User: The target is the bacterial 3-hydroxyacyl-[acyl-carrier-protein] dehydratase FabZ: MDVNDIKKLIPHRYPFLFVDRVVELEPGKRIKAIKNLSANEEFFQGHFPQKPIMPGVLMIEALAQSACILSKMSPGFEPEEGREYFLVGTTDVKWRRQVVPGDTLVLETQLVKKKRQLLIIQGTATVNGELAASAIINAAEVEV
The starting binder is a nanobody: EVQLVESGGGLVQAGGSLRLSCVASGISLSNKQMAWYRQPPGNERDWVATIHVDVGTIADSVKGRFTVSRDNAKNTLYLQMNSLEPEDTATYYCWDDSKKIWGQGTLVTVSS
Where do they meet?

Model: At the target's helical residues D5, K8, L9, K72 and M73, and loop residues including M1, P27, P75, G76 and E78. The binder's CDR2 covers the helical part, while CDR1 and CDR3 reach the loop around target E78. Numbering is sequential along each chain, not an antibody scheme. Every structure and outcome here is computed rather than measured.

User: Any binding penalty from Q33L in CDR1?

Model: None; it's a predicted bonus, and this mutant becomes the incumbent, the design to beat. Q33 hydrogen-bonds to the target's K72 backbone and rests against E78. Leucine gives up that bond but adds target M73 and P75, whose nonpolar surfaces probably suit it better.

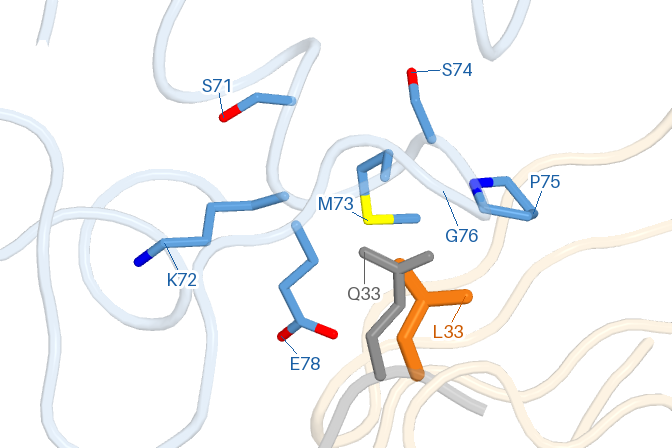
Q33L near target K72, M73, P75 and E78, with the old side chain gray, the new one orange and target residues blue. Each close-up shows one of several predicted models, with close polar atoms joined by dashes; some don't hold up in repeat predictions, and the text doesn't count them.

User: Is the mutant with L33H and D97V worth pursuing?

Model: No, it's predicted to bind far worse. In the incumbent, L33 meets target M73, P75 and E78, and CDR3's D97 hydrogen-bonds to the target's G76 backbone. The mutant cannot be placed reliably, and neither mutation can be blamed alone.

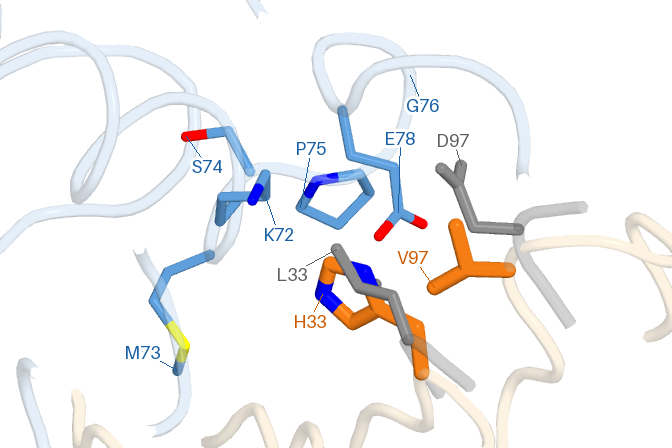
L33H and D97V near target M73, P75, G76 and E78.

User: Is D54Y in CDR2 bad news for binding?

Model: Yes, very bad news in the prediction. D54 forms a salt bridge with target K8. Tyrosine finds no lasting contact, and binder V53 loses K8 too, suggesting that the charge pair anchors this part of the loop.

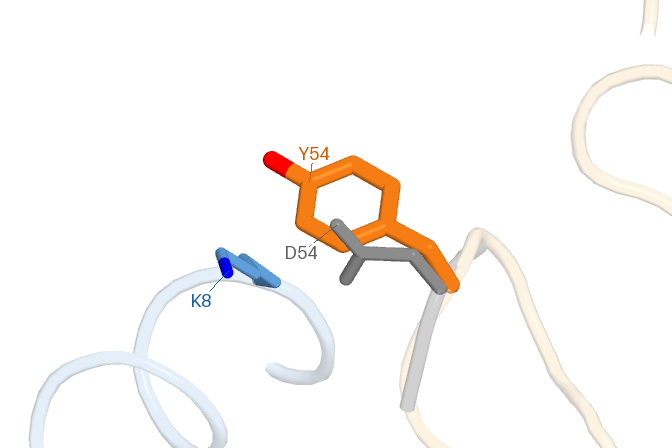
D54Y near target K8.

User: Tell me whether L33G binds better or worse than the incumbent.

Model: Worse, as modelled. Glycine's backbone hydrogen-bonds to target E78, but leucine's packing disappears, as does binder H52's bond to target K72. Binder A35 and Y37 pick up target P75, apparently without making up the loss.

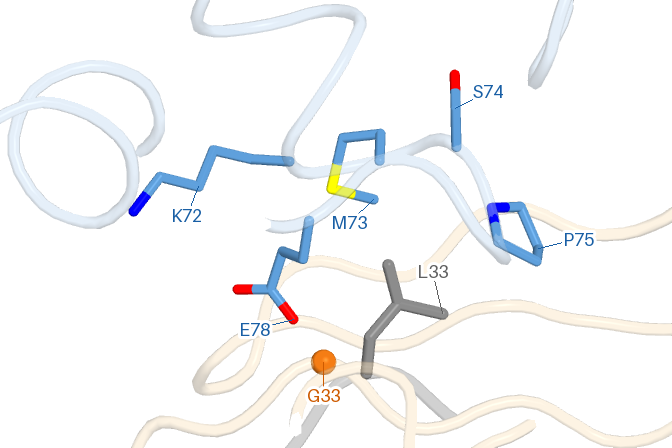
L33G near target M73, P75 and E78.

User: Any binding penalty from D54P?

Model: Yes, a large predicted penalty, with no dependable pose to inspect. Like tyrosine, proline lacks the charge to pair with target K8, and it may also distort CDR2.

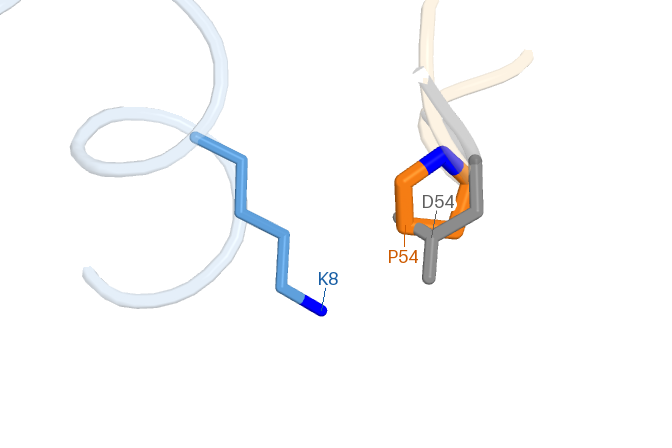
D54P near target K8.

User: Is the L33K mutant worth pursuing?

Model: No, it's expected to bind worse. Lysine hydrogen-bonds to the target backbone at S71, K72 and S74 but gives up M73 and P75, while binder H52 loses target E78. The added polar bonds seem a poor trade for nonpolar packing.

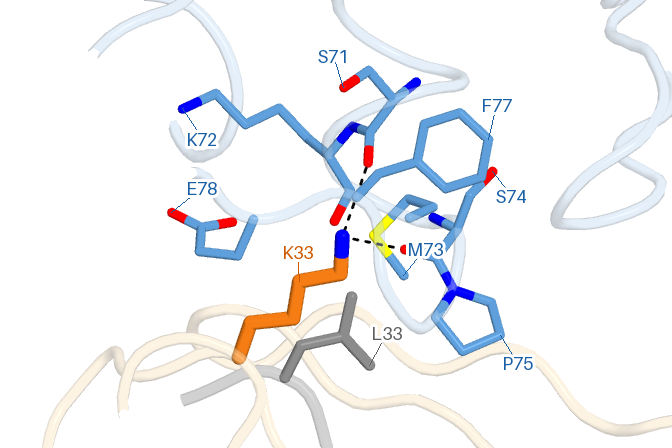
L33K near target S71, K72, S74 and E78.

User: Is L33N bad news for binding?

Model: Yes, predicted binding is far worse, and no reliable pose emerges. Asparagine is close to leucine in size but polar, so it probably suits target M73 and P75 poorly.

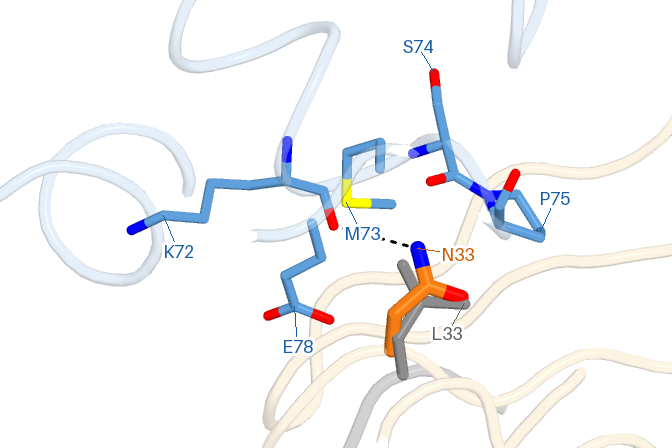
L33N near target M73, P75 and E78.

User: Does V55M in CDR2 leave binding better or worse?

Model: Worse, by prediction. Methionine touches the same target residues as valine: M1, D5, K8, L9 and M73. However, binder T57 loses its contact with target M73, so the longer side chain may nudge the loop aside.

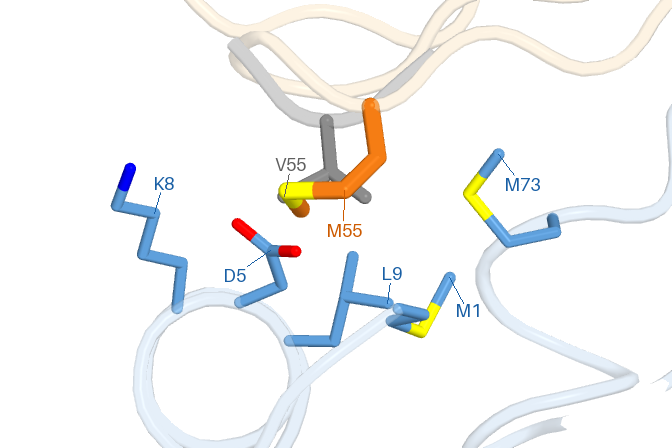
V55M near target M1, D5, K8, L9 and M73.

User: Any binding penalty from G56T next door?

Model: None; it's a computed gain, making this the new incumbent. Glycine and threonine both only graze target M73, so the contacts don't explain it. Threonine might make CDR2 less floppy.

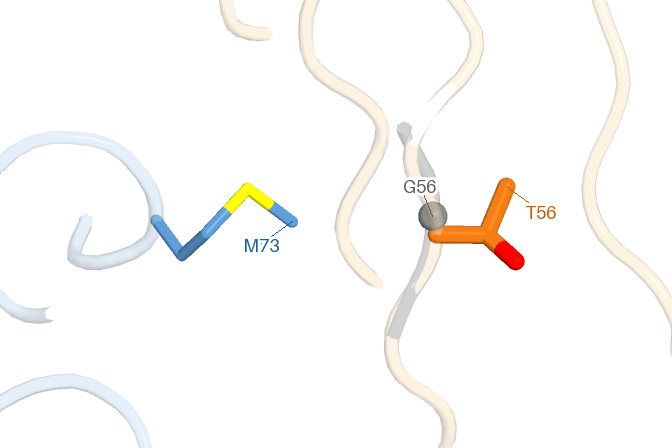
G56T near target M73.

User: Is the CDR3 mutant with W95Y and D97L worth pursuing?

Model: No, it's predicted to bind far worse. W95 and D97 both lie against target P75, and leucine's side chain cannot reproduce aspartate's hydrogen bond to target G76. With paired mutations and no trustworthy pose, the cause stays open.

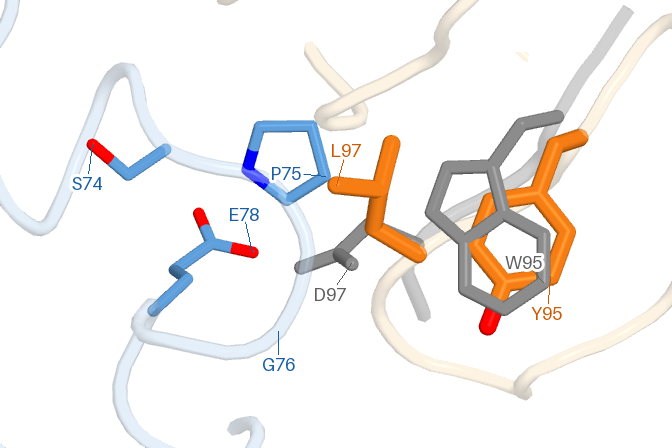
W95Y and D97L near target P75, G76 and E78.

User: Is L29I with H52N bad news for binding?

Model: No, it's good news in the prediction, and both join the incumbent. In CDR2, asparagine keeps histidine's contact with target L9 and its hydrogen bonds to the K72 backbone and E78, while shedding packing against K72 and M73. A smaller side chain may make those bonds more comfortably. CDR1 position 29 has no lasting target contact either way, but the credit cannot be divided.

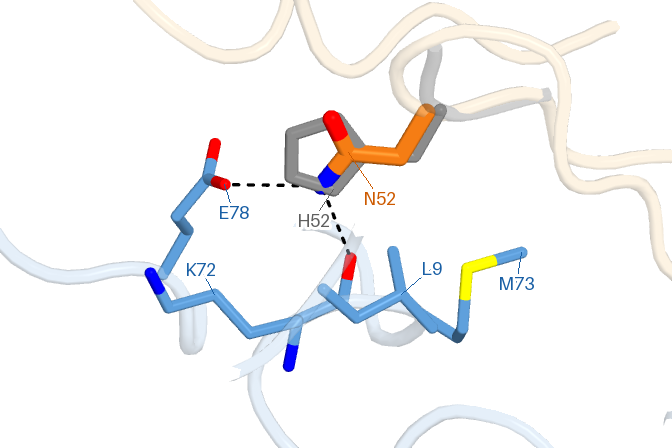
H52N near target L9, K72, M73 and E78.

User: Tell me whether T50I with V55Y binds better or worse than the incumbent.

Model: Worse, as modelled. In CDR2, isoleucine adds target P27 and P75 to threonine's M73 contact. Tyrosine keeps target M1, D5 and M73 but loses K8 and L9. Binder K99 gains a salt bridge with target E81, while binder K100 nears the like-charged target K114. Tyrosine may be too bulky, though its effect isn't isolated.

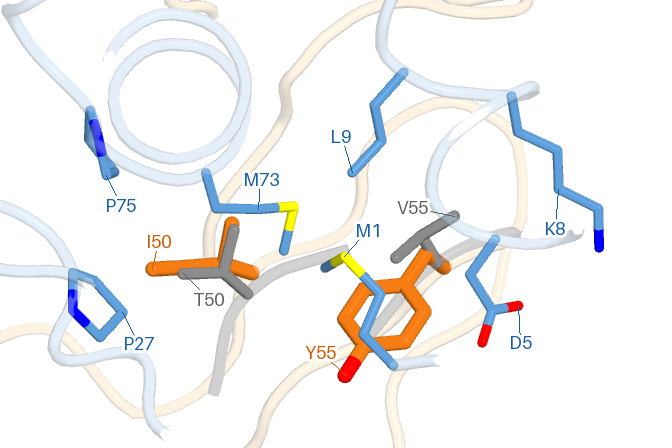
T50I and V55Y near target M1, K8, L9, P27, M73 and P75.

User: Any penalty from L33G on the present incumbent?

Model: Yes, a large predicted one. Glycine loses target M73 and P75 and only brushes E78. Binder A35 and D97 gain contacts along that target loop, but these apparently cannot replace leucine's.

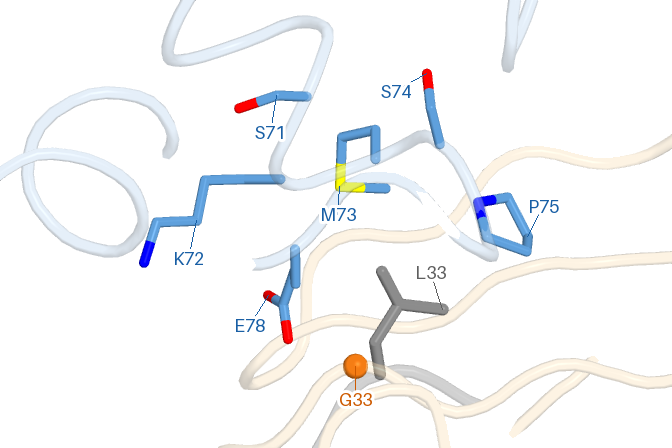
L33G near target K72, M73, P75 and E78.

User: Is the mutant with V55R and T56R worth pursuing?

Model: No, computed binding is far worse, with no credible pose. Binder V55 sits among target M1, L9 and M73, beside K8, while binder T56 hardly reaches the target. Two long, positive side chains plausibly bring crowding and repulsion, though either could be responsible.

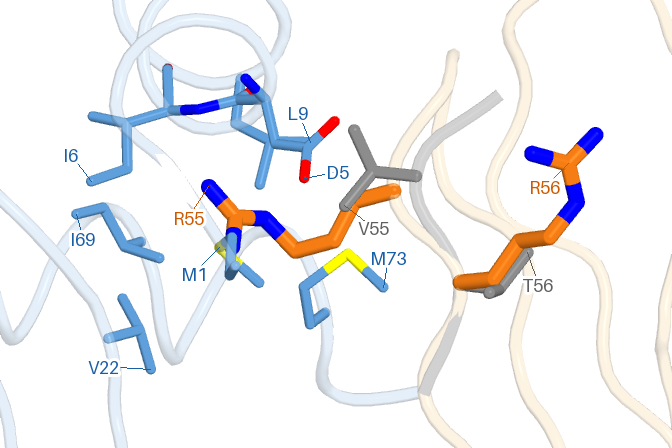
V55R and T56R laid onto the earlier design's pose, near target M1, D5, L9 and M73.

User: Is D97Y bad news for binding?

Model: Yes, the predicted loss is large. Tyrosine still touches target P75 and removes a like-charge pairing with target E78, but it loses the hydrogen bond to the G76 backbone. That bond, or aspartate's compactness, seems to matter more than the repulsion.

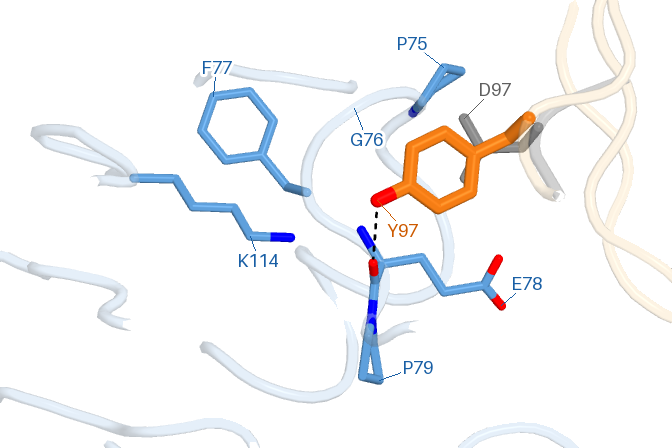
D97Y near target P75, G76 and E78.

User: Does L33K with N52D leave binding better or worse?

Model: Far worse, by prediction, and the pose is uncertain. Lysine replaces the leucine on target M73 and P75, a change already unfavorable alone. Aspartate puts a negative charge where binder N52 bonds to the acidic target E78, which may add to the damage.

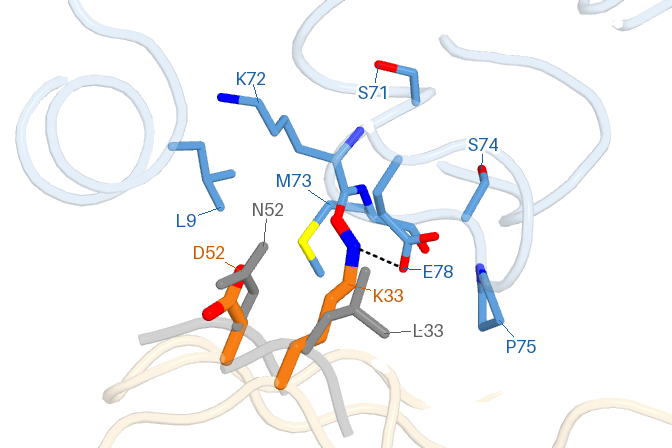
L33K and N52D near target L9, K72, M73, P75 and E78.

User: Which design is best overall?

Model: The one carrying L29I, Q33L, H52N and G56T: EVQLVESGGGLVQAGGSLRLSCVASGISISNKLMAWYRQPPGNERDWVATINVDVTTIADSVKGRFTVSRDNAKNTLYLQMNSLEPEDTATYYCWDDSKKIWGQGTLVTVSS
It is predicted to bind far better than the start, with a confidently modelled interface.

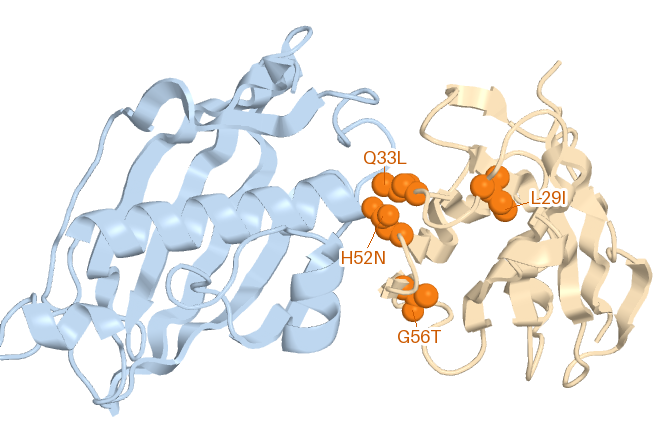
The whole final complex, with the target pale blue, the binder pale orange and side chains that differ from the start as orange spheres.

User: What does this target want from a binder?

Model: The predictions favor leucine at binder position 33, against target M73 and P75, and a compact nonpolar valine at 55, among target M1, L9 and M73. Around these they favor short polar side chains: binder D54 pairing with target K8, binder D97 bonding to the target's G76 backbone, and binder N52 bridging the target's K72 backbone and E78. N52's support comes only alongside I29. Threonine is preferred to glycine at binder position 56, for unclear reasons.

They argue against glycine or polar residues at 33, larger side chains at 55, and giving up either aspartate. New contacts elsewhere do not reliably make up for disturbing these positions.